# Fitting a Two-Helix Minibinder to an ArsR-Type Domain

The surface this binder covers is a largely helical face of an HTH ArsR-type domain-containing protein from Bacillota. Its middle is hydrophobic, and its rim carries acidic and other polar side chains. A 64-residue minibinder lays two helices across it.

Target sequence: MEENQFPYEVYNKEKVACALQHLPTPDQIESLSNFYKIMGDPTRLMLLMALEAGELCASDLANVTNMSRSAVSHQLKTLKQACLVRSRRDGKTIFYELDDEHIYSVLKVAFEHIQEDHHHINEEKID

Starting binder: MSREERRARIRRTIATLKRLEAVVREFLARMEASGKADPEMIEQFRGMLENAEALRREREAELQ

Folding the sequences together gives this model.
Amino acid sequence: MEENQFPYEVYNKEKVACALQHLPTPDQIESLSNFYKIMGDPTRLMLLMALEAGELCASDLANVTNMSRSAVSHQLKTLKQACLVRSRRDGKTIFYELDDEHIYSVLKVAFEHIQEDHHHINEEKID
Amino acid sequence: MSREERRARIRRTIATLKRLEAVVREFLARMEASGKADPEMIEQFRGMLENAEALRREREAELQ
């Protein structure tokens, strides 16, 4: 039996062993993948980005996103069920906000990343 | 709800809308400069900016 059970030559055994110990479980990877799939919808992303600025009620969300009230309500239910947003009552009005600081942090980092100049086509044309 | 509570809620909404306008303006500037952004997405954000500005002005008028 070989010491190495990998299909390719192991360049750094200690780093590979460390990486294997830190790999998420299949269930964790599936959960994380689903999290990004729910966030990756353009309509849901528009609502999440609006809520990054702070809490808004459903009517204000509909007005700022130019969505129908029913469409916003449907998306908010999906986002609540996925734990991406939460709600609170303030009198007769329900306000929505990002569920916690982790959701805010993910959106903030992603927004910062896309604000960087990633257009390198001219720099990549080296013959 | 008391008058002061209603005014405080309106002020919080105004603050949120101002932040949203700033975020959307910055995002639009980068999308337009990139040249790769989906035109439909750019139009959606332009609409969002205009709607946020209009809603903010309406809320500010409610405080007068």

All structures here are computed, and the effect of each substitution is inferred from those predictions rather than measured. Each round modifies the best design so far and is compared with it. Substitutions always refer to the binder.

## Round 1: A52L

Ala52, on the binder's second helix, only grazes the target's Val64. Against the target, the A52L form is predicted to perform far worse than the starting design. The model no longer places the binder reliably, perhaps because leucine needs more room than this position offers.

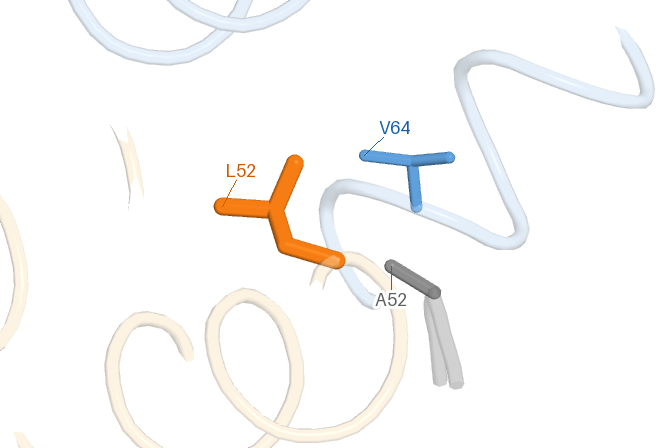
A52L near the target's Val64, with the old side chain gray, the new one orange and target residues blue. These views use one predicted model apiece and draw its polar contacts as dashes; some don't hold up in repeat predictions, and the text doesn't count them.

## Round 2: E26W

Glu26, on the binder's first helix, makes no lasting contact with the target. What E26W does to predicted binding is weaken it. The variant has no dependable placement, so contacts cannot explain the loss.

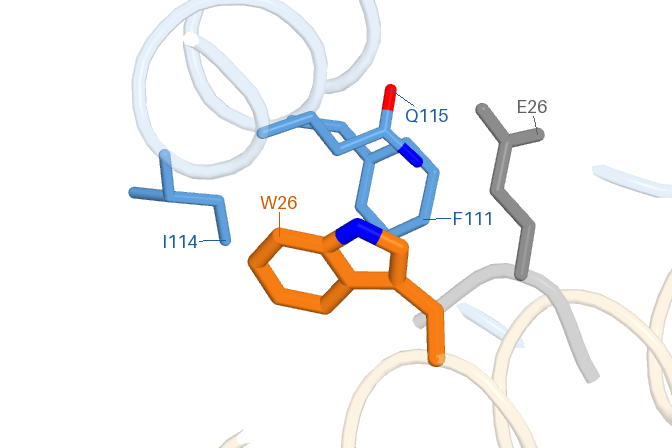
E26W with the target's Phe111, Ile114 and Gln115.

## Round 3: T16G + F27Y

On the first helix, Thr16 rests against the target's Ala53, Gly54 and Leu56, and Phe27 against its Met49 and Phe111. T16G + F27Y leaves a much weaker predicted binder, whose position is uncertain. Glycine removes a side chain and tends to destabilize helices, but this pair cannot show which substitution is responsible.

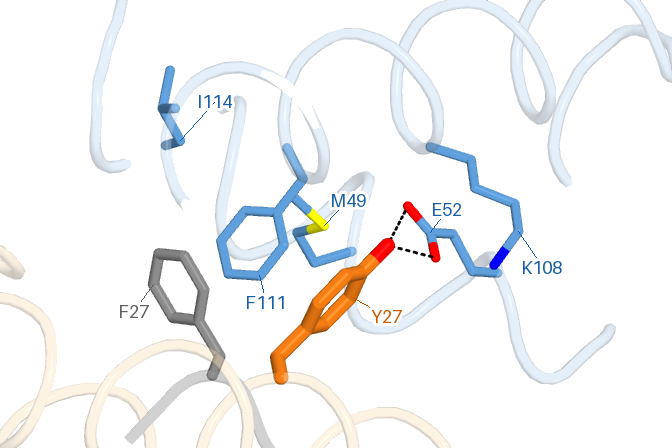
F27Y with the target's Met49, Glu52 and Phe111.

## Round 4: L20V + Q44I

Leu20 of the first helix nestles among the target's Ala50, Ala53 and Val64, while Gln44 of the second brushes its Met46. The L20V + Q44I change seems to hurt predicted binding badly, and no clear arrangement emerges. Valine may be too short for the patch, though both new residues are β-branched and less suited to helices.

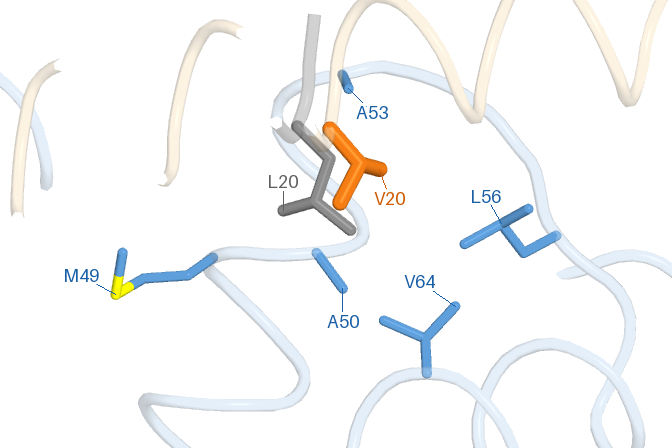
L20V with the target's Ala50, Ala53 and Val64.

## Round 5: E26Y + K36I

The binder's Glu26 has no regular partner, and its loop residue Lys36 just reaches the target's His119. The E26Y + K36I form is predicted to perform worse than the starting design. Neither new side chain holds a contact, so the pair trades charges for hydrophobic surface with no evident return.

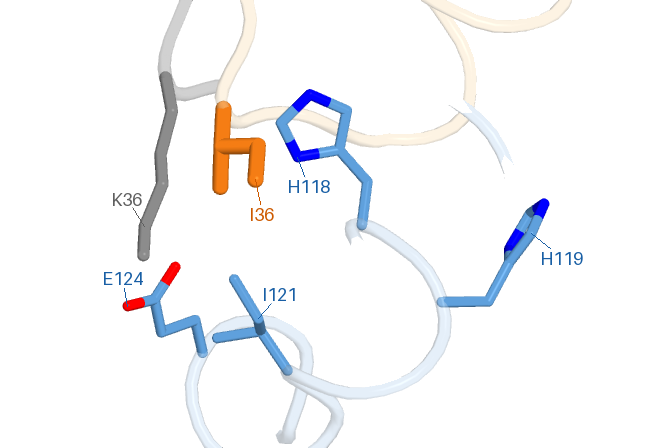
K36I with the target's His118, His119 and Ile121.

## Round 6: F27H + L55F

The binder's Phe27 lies against the target's Met49 and Phe111, and Leu55, on the second helix, against its Asp60. F27H + L55F sharply weakens predicted binding and leaves the docking unresolved. Histidine may be too polar for its hydrophobic neighbors, or phenylalanine too bulky beside Asp60.

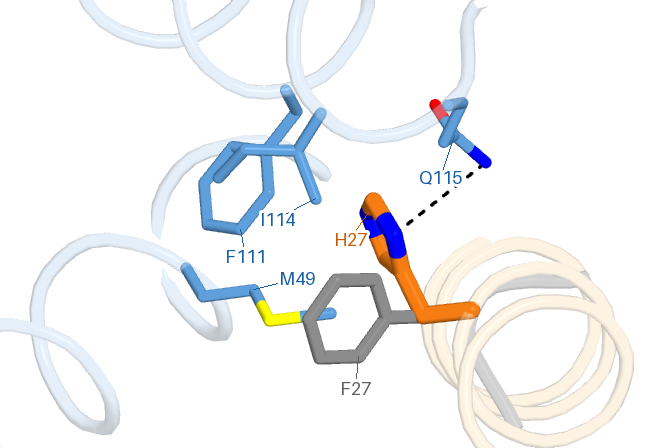
F27H with the target's Met49, Phe111 and Gln115.

## Round 7: V23I

Val23, on the first helix, has no consistent contact with the target. V23I leaves a stronger predicted binder and becomes the best design so far. Isoleucine reaches the target's Glu52 and Ala53. Its extra carbon probably closes a small gap while preserving valine's branched, hydrophobic character.

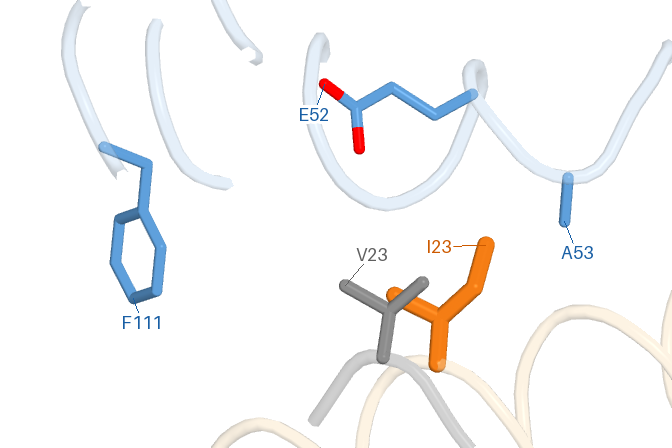
V23I with the target's Glu52, Ala53 and Phe111.

## Round 8: L55K + R59L

Both second-helix residues meet the target's Asp60, Leu55 by packing and Arg59 through a salt bridge. The L55K + R59L change seems to hurt predicted binding greatly, so the V23I design stands. Lys55 takes over the salt bridge, while Leu59 loses touch with the target. Moving the charge one turn along the helix apparently does not replace the original packing and polar pairing.

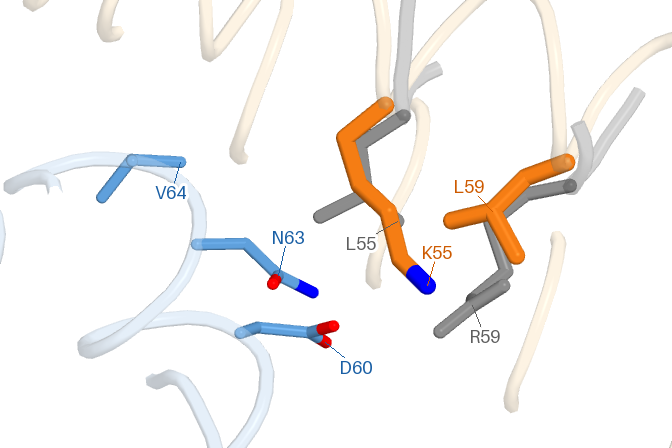
L55K + R59L with the target's Asp60, Asn63 and Val64.

## Round 9: F45M + N51R

On the second helix, Phe45 contacts the target's Met46 and Met49. Asn51 touches the target's Val64 and hydrogen-bonds to the backbone of its Asn63. The F45M + N51R form is predicted to perform better than the best design so far, and both substitutions are kept.

Met45 retains the same partners. Arg51 keeps asparagine's contacts, adds a hydrogen bond to the Val64 backbone and extends to the target's Asn66. Arginine suits the exposed carbonyls at a helix end, although its contribution cannot be separated from that of the flexible methionine.

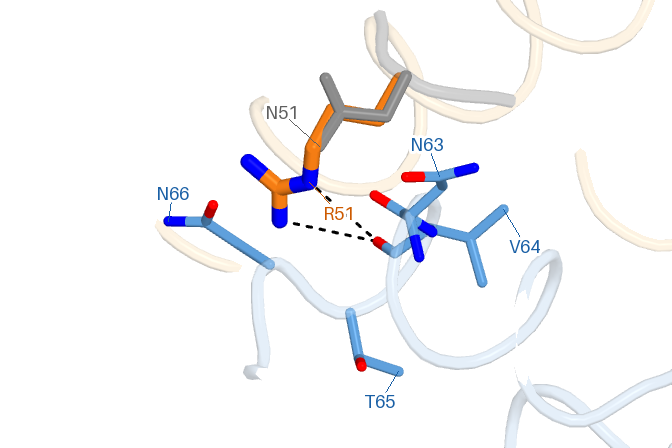
N51R with the target's Asn63, Val64 and Asn66.

## Round 10: R9F + L55F

Arg9, on the first helix, forms a salt bridge and a backbone hydrogen bond with the target's Asp90, hydrogen-bonds to its Thr93 and leans on its Phe95. The binder's Leu55 adjoins the target's Asp60. R9F + L55F greatly weakens predicted binding, with no trustworthy placement. Phenylalanine cannot supply arginine's polar bonds, but L55F, shared with round 6, is also suspect.

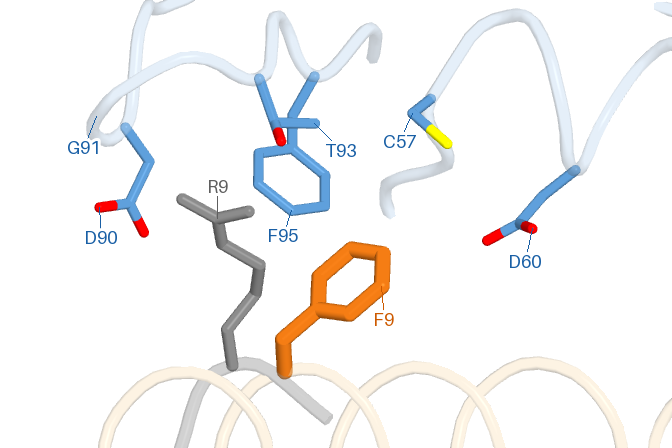
R9F with the target's Asp90, Thr93 and Phe95.

## Round 11: R12Y + R19Y

On the first helix, Arg12 pairs with the target's Asp90 while lying near its like-charged Arg88. Arg19 touches the target's Ala53 and hydrogen-bonds to its backbone. R12Y + R19Y leaves a far weaker predicted binder that the model cannot position securely. Any relief of repulsion is probably outweighed by giving up the arginines' polar bonds.

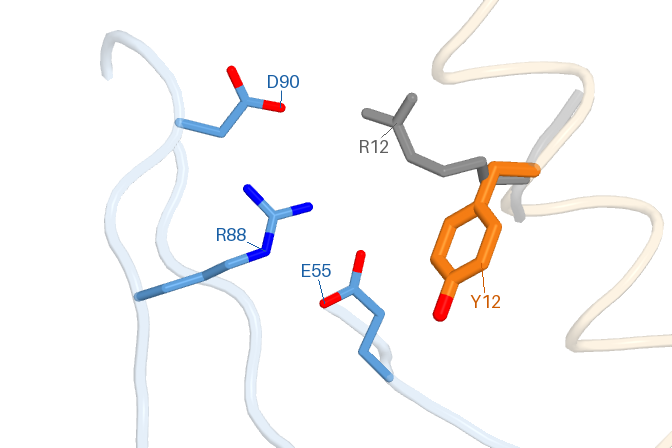
R12Y, overlaid on the earlier design's pose, with the target's Glu55, Arg88 and Asp90.

## Round 12: R19Y + L20V

The binder's Arg19 and Leu20 both meet the target's Ala53, and Leu20 also reaches its Ala50 and Val64. The R19Y + L20V change seems to hurt predicted binding severely, and the docking is again uncertain. Each substitution has now appeared in two unfavorable pairs, but neither is tested alone.

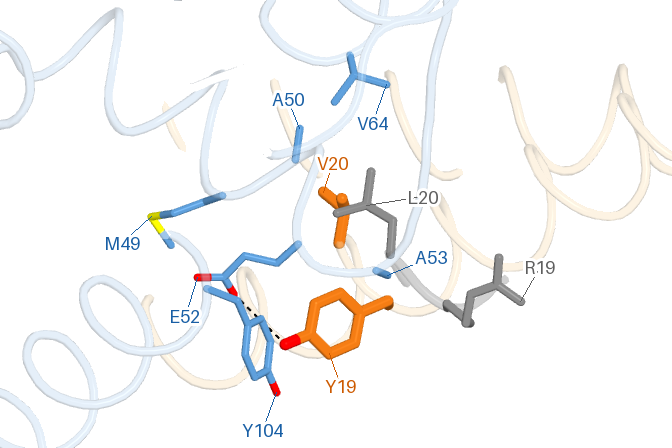
R19Y + L20V with the target's Ala50, Glu52, Ala53 and Val64.

## Round 13: L20F

Here only Leu20 changes, in its niche among the target's Ala50, Ala53 and Val64. The L20F form is predicted to perform far worse than the best design so far.

The ring keeps the target's Ala50 and Val64 but exchanges Ala53 for Met49. Elsewhere, the binder's Thr16 gains a hydrogen bond to the target's Glu55 backbone, its Met48 reaches Val64, and its Met45 loses Met46. The larger ring probably shifts the fit. Together with the valine variants, this suggests a site sized for leucine.

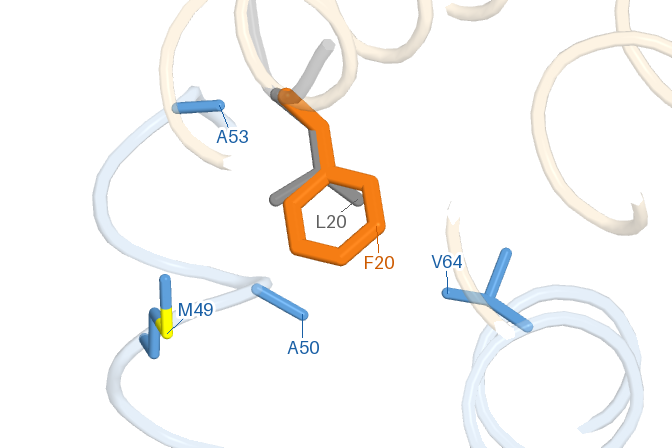
L20F with the target's Met49, Ala50, Ala53 and Val64.

## Round 14: T16L + F27M

The binder's Thr16 sits against the target's Ala53, Gly54 and Leu56, while Phe27 now touches its Met49, Phe111 and Gln115. T16L + F27M markedly weakens predicted binding and yields no credible arrangement. Leucine may crowd the target's loop, or methionine may lack the flat face needed at position 27.

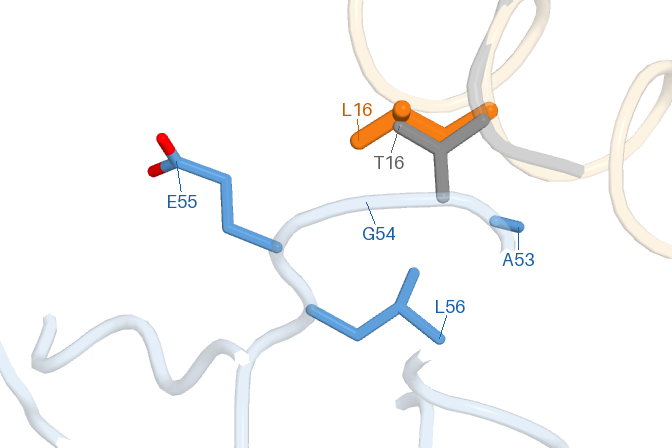
T16L with the target's Ala53, Gly54 and Leu56.

## Round 15: F27Y + R59Y

The binder's Phe27 contacts the target's Met49, Phe111 and Gln115, and its Arg59 forms a salt bridge with Asp60. F27Y + R59Y leaves a stronger predicted binder, and both substitutions carry forward.

Tyr27 keeps Met49 and Phe111 and adds a hydrogen bond to the target's Glu52, although it and the binder's Arg30 lose Gln115. Tyr59 both lies against Asp60 and hydrogen-bonds to it. Each tyrosine offers a ring for packing and a hydroxyl for a carboxylate, and either could account for the gain. In hindsight, T16G is the likelier problem in round 3, though the background there differs.

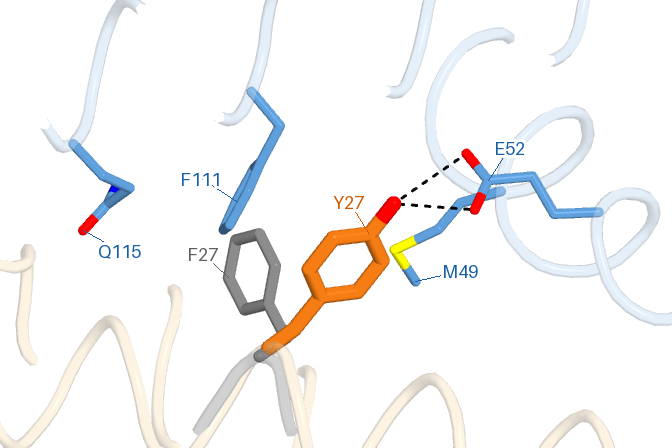
F27Y with the target's Met49, Glu52, Phe111 and Gln115.

## Round 16: S34M

Ser34, at the end of the first helix, skims the target's Gln115. The S34M change seems to do essentially nothing to predicted binding and is not kept. Methionine does settle against Gln115, but a contact on this polar rim may bury too little to matter.

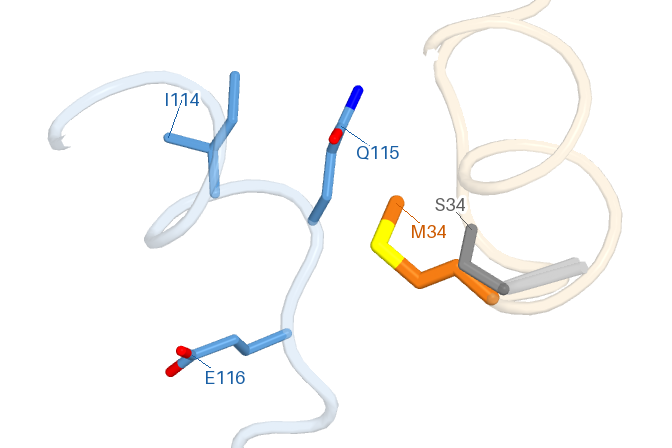
S34M with the target's Ile114, Gln115 and Glu116.

## Round 17: R51E + L55M

The binder's Arg51 hydrogen-bonds to the backbone of the target's Asn63 and Val64 and touches Val64 and Asn66. Its Leu55 rests on the target's Asp60. The R51E + L55M form is predicted to perform far worse than the best design so far.

Glu51 retains only the Val64 packing, while Met55 adds Asn63 and Val64 and the binder's Met48 also reaches Val64. Glutamate cannot donate hydrogen bonds to carbonyls, and the added packing apparently does not compensate.

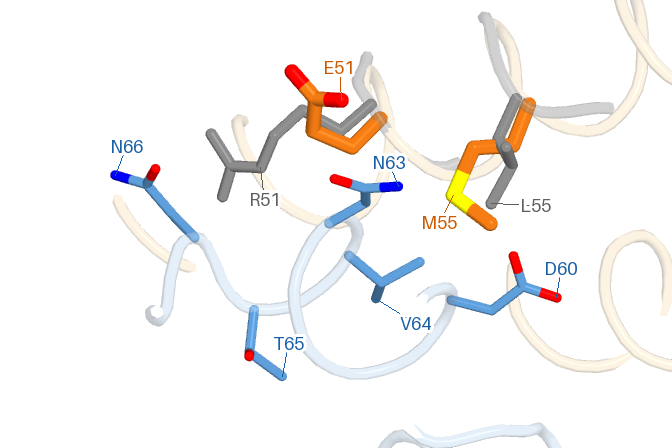
R51E + L55M with the target's Asp60, Asn63, Val64 and Asn66.

## Round 18: R51Y

This substitution alters Arg51 alone, with its bonds to the backbone of the target's Asn63 and Val64. What R51Y does to predicted binding is weaken it greatly. Tyrosine still touches the target's Val64 and Asn66 and hydrogen-bonds to Asn66, but the backbone bonds disappear. Their loss here and in round 17 suggests that they are this position's main contribution.

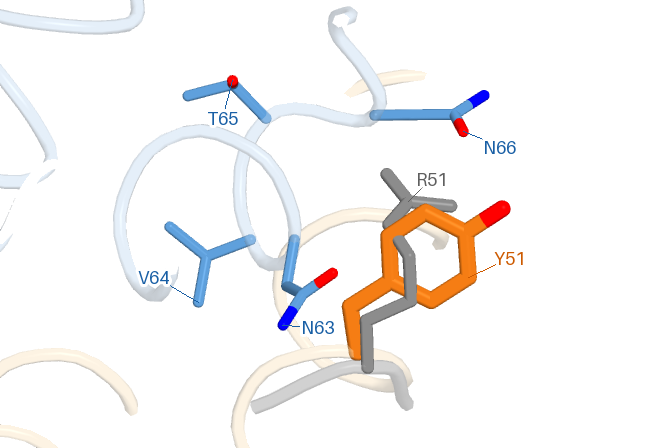
R51Y with the target's Asn63, Val64 and Asn66.

## Round 19: M48F + Y59H

On the second helix, Met48 touches the target's Met46, and Tyr59 packs against and hydrogen-bonds to its Asp60. M48F + Y59H leaves a weaker predicted binder and is set aside.

Phe48 additionally reaches the target's Ala50, Val64 and Thr65, while His59 keeps only the hydrogen bond. The binder's Leu17, Arg30 and Leu55 gain contacts, but its Leu20 loses Val64. Phenylalanine may displace Leu20, or the lost packing at position 59 may be the cost.

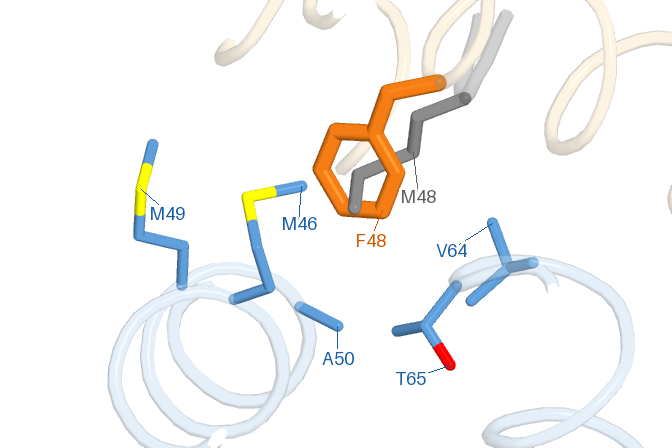
M48F with the target's Met46, Ala50, Val64 and Thr65.

## The resulting design

The best design overall comes from round 15 and carries V23I + F27Y + F45M + N51R + R59Y. Its interface is modelled with confidence, and it is predicted to bind far better than the starting design.

Final binder: MSREERRARIRRTIATLKRLEAIVREYLARMEASGKADPEMIEQMRGMLERAEALRREYEAELQ

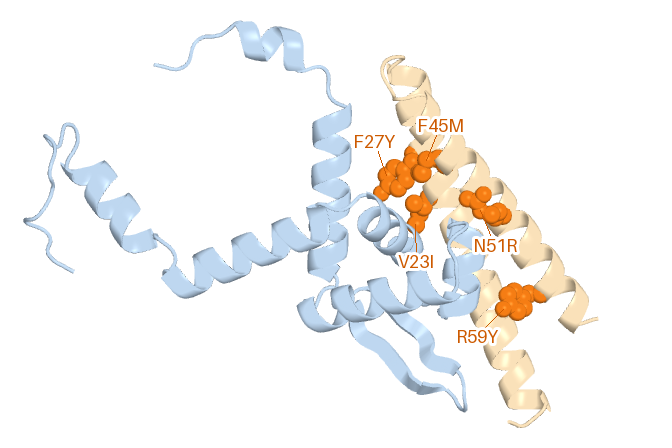
The final complex, with the target pale blue, the binder pale orange and side chains that differ from the start as orange spheres.

## What the target wants from a binder

At the center, the predictions favor closely fitted side chains: leucine at binder position 20 against the target's Ala50, Ala53 and Val64, and isoleucine at 23 against its Glu52 and Ala53. With less direct evidence, they favor a compact threonine at 16 and methionines at 45 and 48, beside the target's Met49 and Met46.

Around that center, they favor side chains that combine packing with hydrogen-bond donation. Arginine at 51 engages the backbone of the target's Asn63 and Val64, and tyrosines at 27 and 59 meet its Glu52 and Asp60. The binder's Arg9, Arg12, Arg19 and Leu55 appear worth keeping, although they change only in pairs.

The predictions disfavor extra bulk at binder positions 20 and 52, large aromatics at 26, and replacements that surrender the backbone bonds at 51. Added contacts alone are not enough: this surface appears to reward those that preserve the central fit and satisfy its polar rim.